Biochemist: The target is an Activator of Hsp90 ATPase homologue 1/2-like C-terminal domain-containing protein from Bacteroidota. Its site is awkward: a greasy, aromatic-rich surface bordered by acidic and basic side chains and by exposed backbone. A binder has to bury nonpolar groups there without stranding polar ones. Here are the two chains.
Target sequence: MQQQPFVIERTYNAPVQAVWEAITDKDKMKQWYFDLEAFKPEVGFEFRFYGGDDENQFLHICRITEVIPGQKLTHTWQYEGQPEETFVTFELFPEGNQTRLKLTHEGLEKIAGYGPMFARENFVAGWTDIIGNLLKDFVEKN
Starting binder sequence: SEELERLKTAINAFTFMILVGMRKENKVKLLRRYGYEKIAEALAKVEDEDLKKAARKMLKQLKAIAEEMEREQ

Folding the sequences together gives this model.
Amino acid sequence: MQQQPFVIERTYNAPVQAVWEAITDKDKMKQWYFDLEAFKPEVGFEFRFYGGDDENQFLHICRITEVIPGQKLTHTWQYEGQPEETFVTFELFPEGNQTRLKLTHEGLEKIAGYGPMFARENFVAGWTDIIGNLLKDFVEKN
Amino acid sequence: SEELERLKTAINAFTFMILVGMRKENKVKLLRRYGYEKIAEALAKVEDEDLKKAARKMLKQLKAIAEEMEREQ
């Protein structure tokens, strides 16, 4: 039985293209988000990044499964050596000169058991800060 | 209490930032948003020893990061 996905929505004082580029342009993501080796918003493209500390490293493996340019990006969220896939979806809705963004993370219950760092509450608080503060500040700064 | 919930939220967000390898600048921004002094005040009122230990570790790490960032500027 699936648990409810995590969902957060925020409206940014920025045009949709700026928000889209902030989450799909490698050089922009490096400024506010992740420093990825490569990223292309294309179905099947795989990107990876490490997290953790000196004692525990976690390799995130993400594969893009849906792209509607300027509107939607879905990718998996999975850890090296673990079988469960979760899904992160960004949806963008133009609202005049503003953009409403909706982030959905499905399947958090599947990975919560990997250890204390993977508790749902960590993802909730982390995504809330990312979407509610980091991305907002970046796209509204211009 | 509201102070305790704020502390728990800060710990959860920091833990996520470690898990995903978030940049040091974003960890410093997190500390500034929650307020180091407010977190420290809330910590002083917490009776749960496990939460106290986690919060102290978090604050020590965030303080060290913030000091490093200031020296680099």
How does this 73-residue minibinder engage the site?

Structural biologist: Mostly through helix 1. In the model, the binder's Phe16 lies against the target's Asn122, Phe123, Gly126, Trp127 and Ile130, and its Leu19 against Phe58, Met117, Phe118 and Phe123. Val20 and Met22 cover Phe34, while Arg33 on helix 2 forms a salt bridge with Asp129. Nothing here has been measured: the structures and the effects of every mutation are all computed.

Biochemist: Trial 1 pairs Met17Phe on helix 1 with Asn26His on helix 2. Rank the pair against the incumbent: which binds the target more strongly?

Structural biologist: Neither; they are predicted to be about equivalent, so the incumbent stays. Met17 only grazes the target's Asp129 and Leu134, whereas Phe17 lies firmly against both and Ile130. Asn26 hydrogen-bonds to the backbone of Trp32; His26 touches Trp32 and Leu134 without that bond. Perhaps the added nonpolar contact offsets the lost polar one, but the pair wasn't separated.

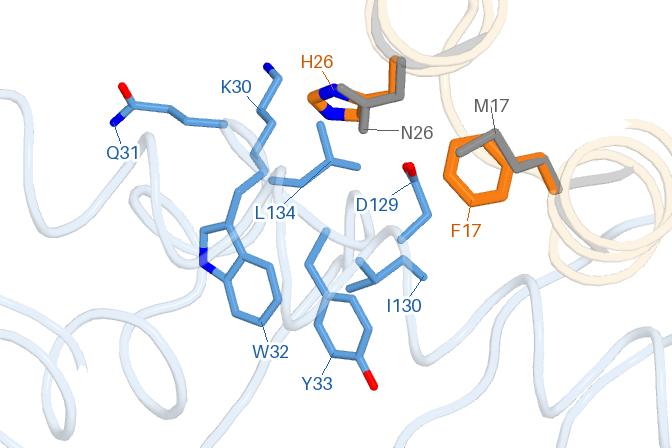
Met17Phe and Asn26His, with the old side chains gray, the new ones orange and target residues including Asp129, Trp32 and Leu134 blue. In every panel, a dashed line is a polar contact in that particular model; the text follows the consensus of the predictions, so the two can differ.

Biochemist: Trial 2 is Gly21Met, in the loop after helix 1. Keep or toss, binding-wise?

Structural biologist: Toss; predicted binding worsens greatly. Gly21 sits lightly beside the target's Tyr50, Gly51 and Gly52. With Met21, the model can't settle on a placement, so there are no new contacts to read. A likely reason is size: glycine has no side chain, and methionine brings a long one.

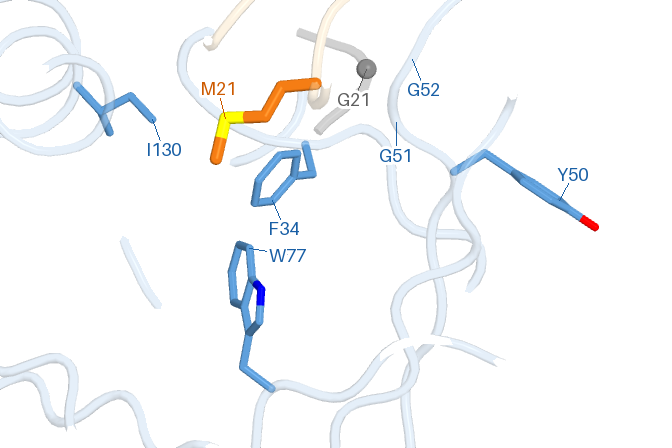
Gly21Met beside the target's Tyr50, Gly51 and Gly52.

Biochemist: Trial 3 is Met22Ile, in the same loop. Is it a neutral change as far as binding goes?

Structural biologist: No, it's predicted to be beneficial, and Ile22 joins the incumbent. Both side chains cover the target's Tyr33, Phe34 and Ile130, so those contacts don't explain the gain. Nearby, Asn26 moves its hydrogen bond from the backbone of Trp32 to that of Gln31. Ile22 is at least as nonpolar as the methionine, which suits this greasy patch.

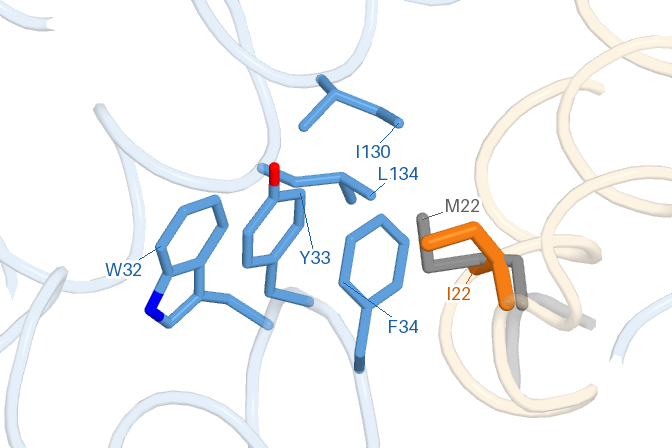
Met22Ile facing the target's Tyr33, Phe34 and Ile130.

Biochemist: Trial 4 is Met17Arg on helix 1. Rank it against the incumbent: which binds more strongly?

Structural biologist: The incumbent, by a wide predicted margin. Met17 rests on the target's Asp129. Arg17 forms a salt bridge with that aspartate and reaches Leu134, which looks attractive in isolation. But Arg33 loses its own salt bridge to Asp129, and Val20 and Ile22 both lose Phe34. The likely lesson is that the new charge pair replaces an existing one while nonpolar contact is lost.

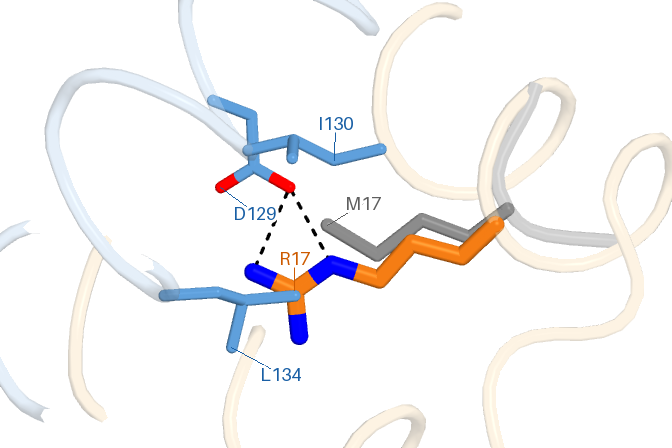
Met17Arg near the target's Asp129, Ile130 and Leu134.

Biochemist: Trial 5 combines Phe16Leu and Leu19Trp, both on helix 1. Keep or toss?

Structural biologist: Toss; the pair is predicted to bind far worse. Phe16 covers Asn122, Phe123, Gly126, Trp127 and Ile130 on the target, and Leu19 covers Phe58, Met117, Phe118 and Phe123. Neither replacement gets a dependable position in the model. Tryptophan's bulk at 19 may be hard to fit, but this trial can't assign blame.

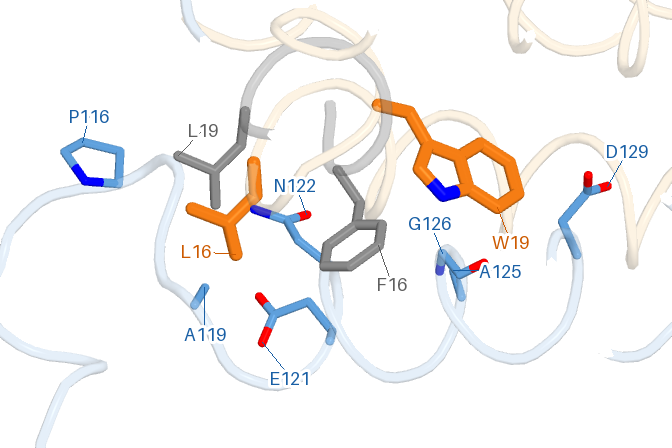
Phe16Leu and Leu19Trp, laid onto the earlier design's pose, near target residues including Asn122, Ala125 and Gly126.

Biochemist: Trial 6 joins Phe16Gln on helix 1 to Tyr34Ile on helix 2. Is that neutral for binding?

Structural biologist: No, it's predicted to be detrimental. Gln16 keeps the target's Asn122, Phe123 and Gly126 but gives up Trp127 and Ile130. Tyr34 made only glancing contact with Asp129, and Ile34 makes none that lasts. A polar glutamine probably suits the greasy surface less well than phenylalanine, though the two mutations weren't tested apart.

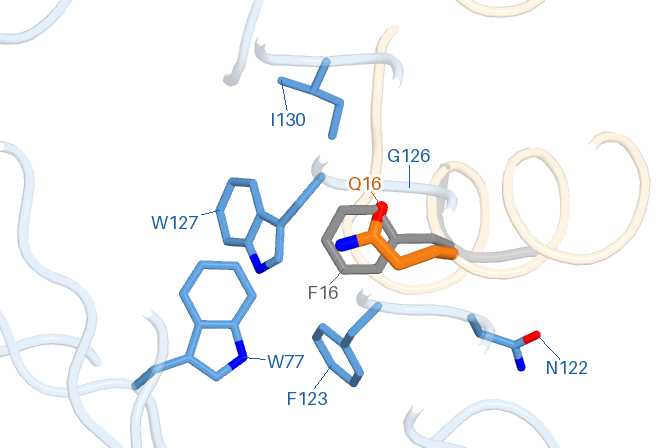
Phe16Gln among the target's Asn122, Phe123, Gly126, Trp127 and Ile130.

Biochemist: Trial 7 is Leu19Phe on helix 1. Rank it against the incumbent: which binds more strongly?

Structural biologist: The incumbent is predicted to bind more strongly. Yet Phe19 keeps all of Leu19's neighbors, Phe58, Met117, Phe118 and Phe123, and adds the target's Tyr79. Contact at this position therefore doesn't explain the loss. Elsewhere, Ile18 gives up Met117 and Arg23 its hydrogen bond to the backbone of Lys30. The larger ring may disturb its surroundings.

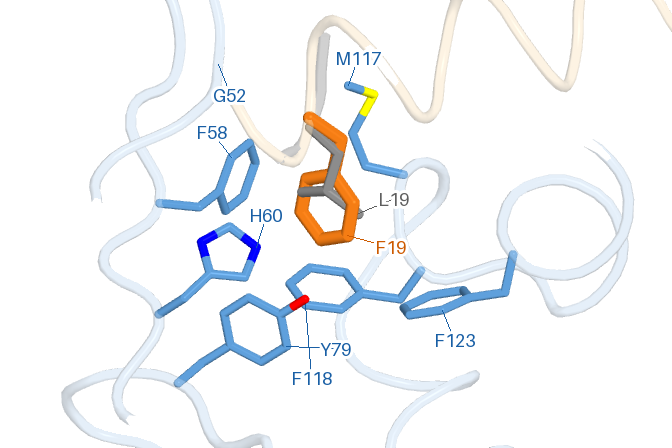
Leu19Phe with the target's Phe58, Tyr79, Met117, Phe118 and Phe123.

Biochemist: Trial 8 is Phe16Glu. Keep or toss?

Structural biologist: Toss; predicted binding drops sharply. Phe16's neighbors are largely nonpolar: Phe123, Trp127 and Ile130, with Asn122 and Gly126 alongside. Glu16 has no reliable placement in the model. Burying a negative charge against such a surface is probably costly.

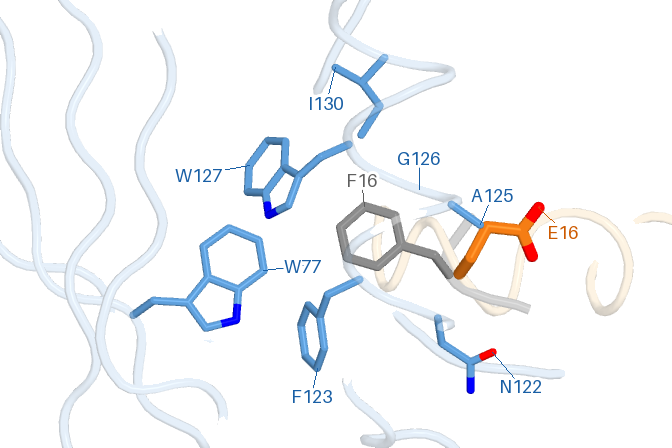
Phe16Glu facing the target's Phe123, Trp127 and Ile130.

Biochemist: Trial 9 brings Arg33Thr on helix 2 together with Ile39Met on helix 3. Is the pair neutral for binding?

Structural biologist: No, it's predicted to be beneficial, so Thr33 and Met39 join Ile22 in the incumbent. Arg33 had a salt bridge with the target's Asp129 and also touched Asn133; Thr33 merely brushes both. Residue 39 has no steady target contact before or after. The interface contacts don't explain the gain, and neither mutation can claim it alone. It does suggest that the salt bridge is dispensable in this context.

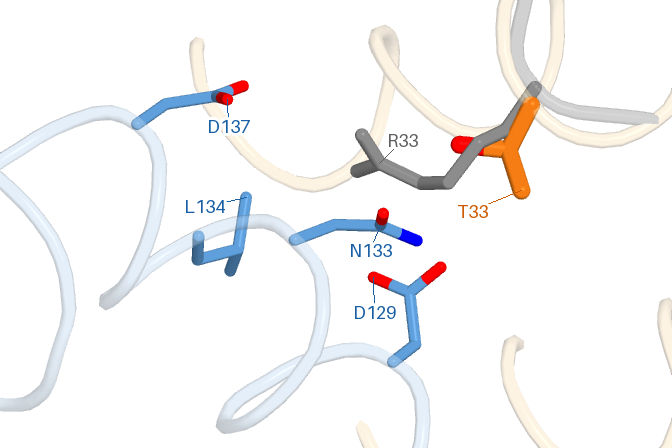
Arg33Thr near the target's Asp129 and Asn133.

Biochemist: Trial 10 puts Asn12Tyr and Leu19Phe together on helix 1. Rank the pair against the incumbent: which binds more strongly?

Structural biologist: The incumbent, with a large predicted advantage. Asn12 sits against the target's Glu121 and Asn122, while Tyr12 only skims Asn122 and Ala125. Phe19 again gains Tyr79 while keeping Leu19's contacts. Leu19Phe alone was already unfavorable in an earlier incumbent; the bulkier Tyr12 may add to the trouble, but it wasn't isolated.

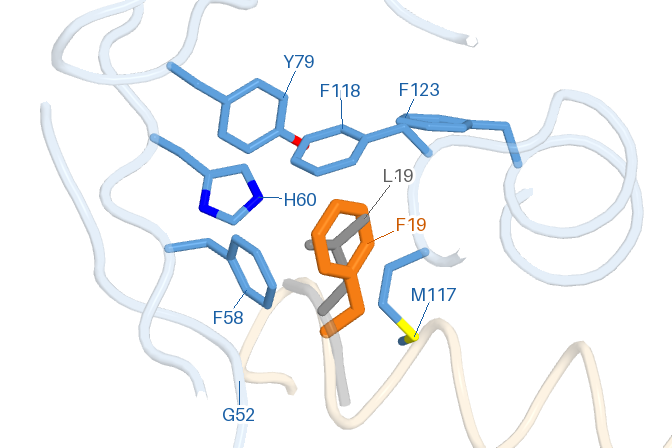
Leu19Phe, from the pair with Asn12Tyr, near the target's Phe58, Tyr79 and Phe123.

Biochemist: Trial 11 is Phe16Leu by itself. Keep or toss?

Structural biologist: Either; predicted binding is about unchanged, and the incumbent stays. Leu16 retains Asn122, Phe123 and Gly126 on the target but loses Trp127 and Ile130. Staying nonpolar may be enough here. This also shifts suspicion in trial 5 toward Trp19, with the caution that the incumbent has changed since.

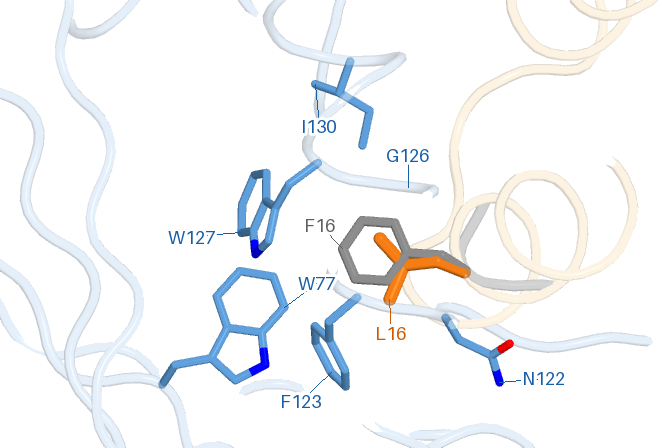
Phe16Leu with the target's Asn122, Phe123, Gly126, Trp127 and Ile130.

Biochemist: Trial 12 combines Asn12Asp and Phe16Tyr. Is that a neutral change?

Structural biologist: No, it's predicted to be strongly detrimental. Asn12 touches Glu121 and Asn122, and Phe16 has its usual greasy neighbors; the model places neither replacement with confidence. Asp12 would bring negative charge toward the target's Glu121, a plausible source of repulsion. Tyr16 could contribute too, and the trial doesn't separate them.

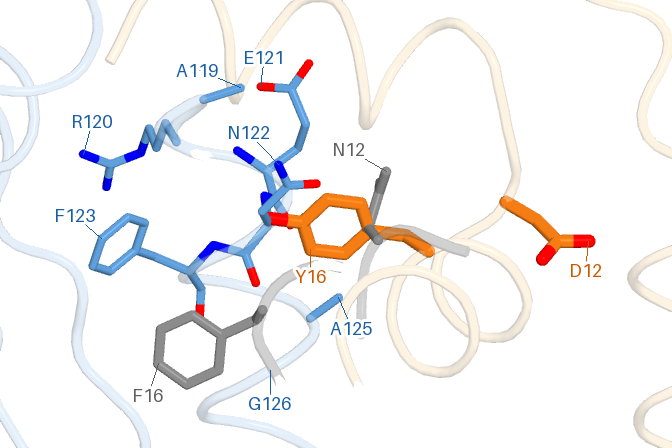
Asn12Asp and Phe16Tyr, laid onto the earlier design's pose, near the target's Glu121, Asn122 and Phe123.

Biochemist: Trial 13 joins Leu19Asp to Gly21Tyr. Rank the pair against the incumbent: which binds more strongly?

Structural biologist: The incumbent, by a large predicted margin. Leu19 covers Phe58, Met117, Phe118 and Phe123; Gly21 just grazes the target's Tyr50 and Gly51. Neither new side chain has a trustworthy position. Tyrosine's size at 21 is a reasonable suspect, given the result with Met21, but Asp19 remains one as well.

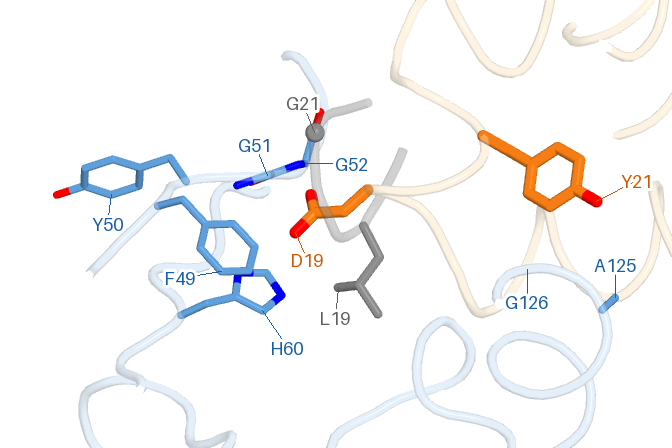
Leu19Asp and Gly21Tyr, laid onto the earlier design's pose, near the target's Tyr50, Gly51 and His60.

Biochemist: Trial 14 is Leu30Asn on helix 2. Keep or toss?

Structural biologist: Toss; predicted binding falls steeply. Leu30 barely meets the target's Asp129, whereas Asn30 hydrogen-bonds to it. The interface gains a contact, so it doesn't explain the loss. Leu30 may matter more inside the binder, where a polar side chain would be a poor substitute.

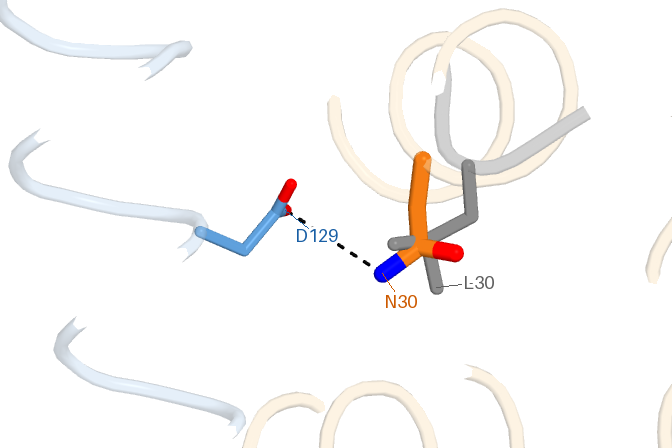
Leu30Asn beside the target's Asp129.

Biochemist: Trial 15 pairs Arg23Phe in the loop with Lys57Arg on helix 4. Is it neutral?

Structural biologist: No, it's predicted to be highly detrimental. Arg23's side chain hydrogen-bonds to the backbone of the target's Lys30; Phe23 finds no steady partner. Asn26 also loses its bond to the backbone of Gln31. Residue 57 stays peripheral, near Asp53. Phenylalanine can't replace arginine's polar contact, a likely factor, though the mutations came together.

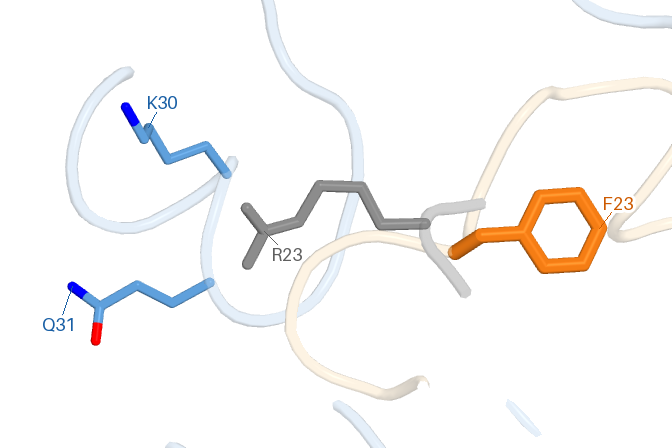
Arg23Phe near the target's Lys30 and Gln31.

Biochemist: Trial 16 is Leu19Glu. Rank it against the incumbent: which binds more strongly?

Structural biologist: Neither; they are predicted to be about equivalent, and the incumbent stays. Glu19 keeps Phe58, Met117 and Phe118, loses Phe123 and gains Tyr79. Its side chain hydrogen-bonds to the target's His60 and Tyr79, and its backbone also bonds to His60. Those polar contacts probably compensate for the lost greasy one.

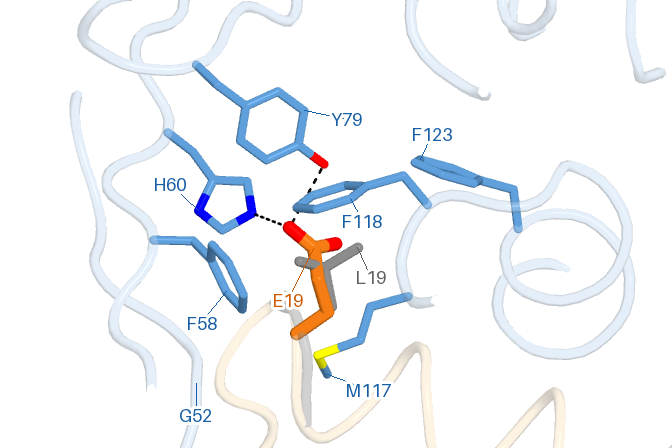
Leu19Glu with the target's Phe58, His60, Tyr79 and Phe123.

Biochemist: Trial 17 is Leu30Phe. Keep or toss?

Structural biologist: Toss; binding is predicted to be far weaker. Both side chains only skim Asp129, so direct contact doesn't account for the drop. As phenylalanine is also nonpolar, greasiness alone evidently isn't sufficient at 30; its larger size may strain the binder's own packing.

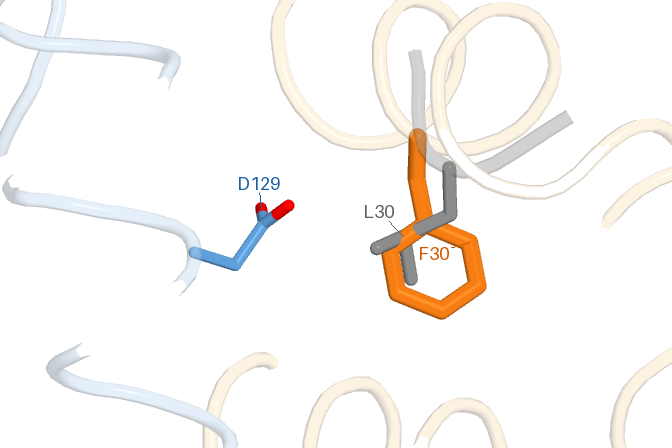
Leu30Phe beside the target's Asp129.

Biochemist: Trial 18 combines Leu19Ile with Leu30Arg. Is that neutral for binding?

Structural biologist: No, it's predicted to be severely detrimental. Ile19 keeps Phe58 and Met117 but loses Phe118 and Phe123. Arg30 gains a salt bridge with Asp129 and contacts Asn133 and Leu134. The new charge pair evidently doesn't rescue the design. Position 30 is a suspect after its two single mutations, but Ile19 may share the blame.

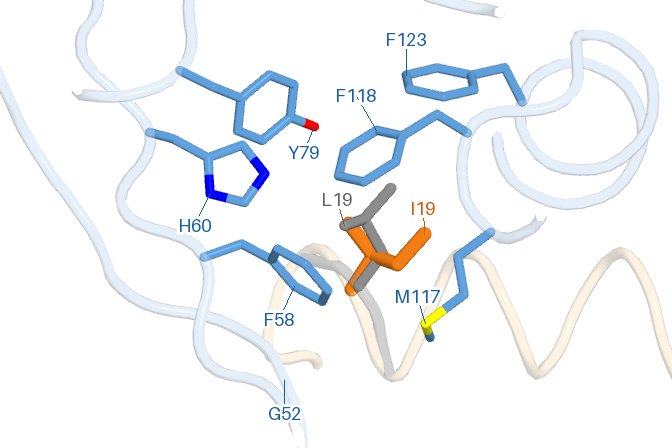
Leu19Ile near the target's Phe58, Met117, Phe118 and Phe123.

Biochemist: Which design stands at the end, and what does this target want from a binder?

Structural biologist: The incumbent from trial 9, carrying Met22Ile, Arg33Thr and Ile39Met. It is predicted to bind far better than the starting design.
Final binder sequence: SEELERLKTAINAFTFMILVGIRKENKVKLLRTYGYEKMAEALAKVEDEDLKKAARKMLKQLKAIAEEMEREQ

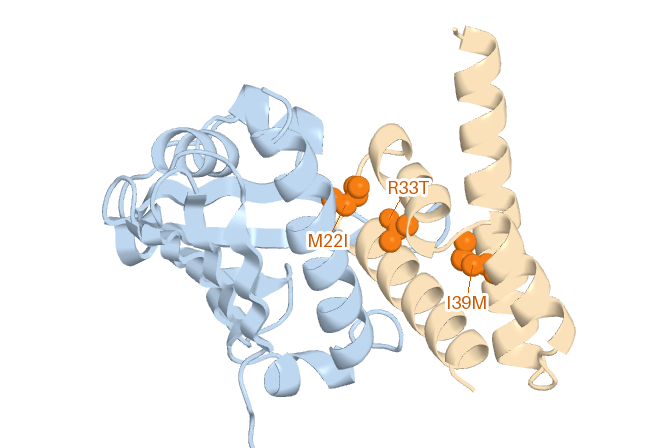
The whole final complex, with the target pale blue, the binder pale orange and the side chains that differ from the start shown as orange spheres.

Structural biologist: The predictions favor a helix 1 that carries the interface. At 16 they favor a nonpolar side chain: phenylalanine and leucine rank alike, glutamate fails, and glutamine and tyrosine appear only in losing pairs. At 19, leucine works, and so does glutamate with its hydrogen bonds to His60 and Tyr79; phenylalanine is worse, so extra contact is no guarantee. Isoleucine at 22 suits Tyr33, Phe34 and Ile130.

Keep glycine at 21, where methionine fails alone and tyrosine fails in a pair. Keep leucine at 30 despite its slight target contact. Arginine at 23 and asparagine at 12 look worth keeping, though their replacements were tested only in pairs. Finally, be wary of chasing Asp129 with new charge: arginine at 17 reaches it and still loses, arginine at 30 does so in a losing pair, and the best design does without the salt bridge from 33.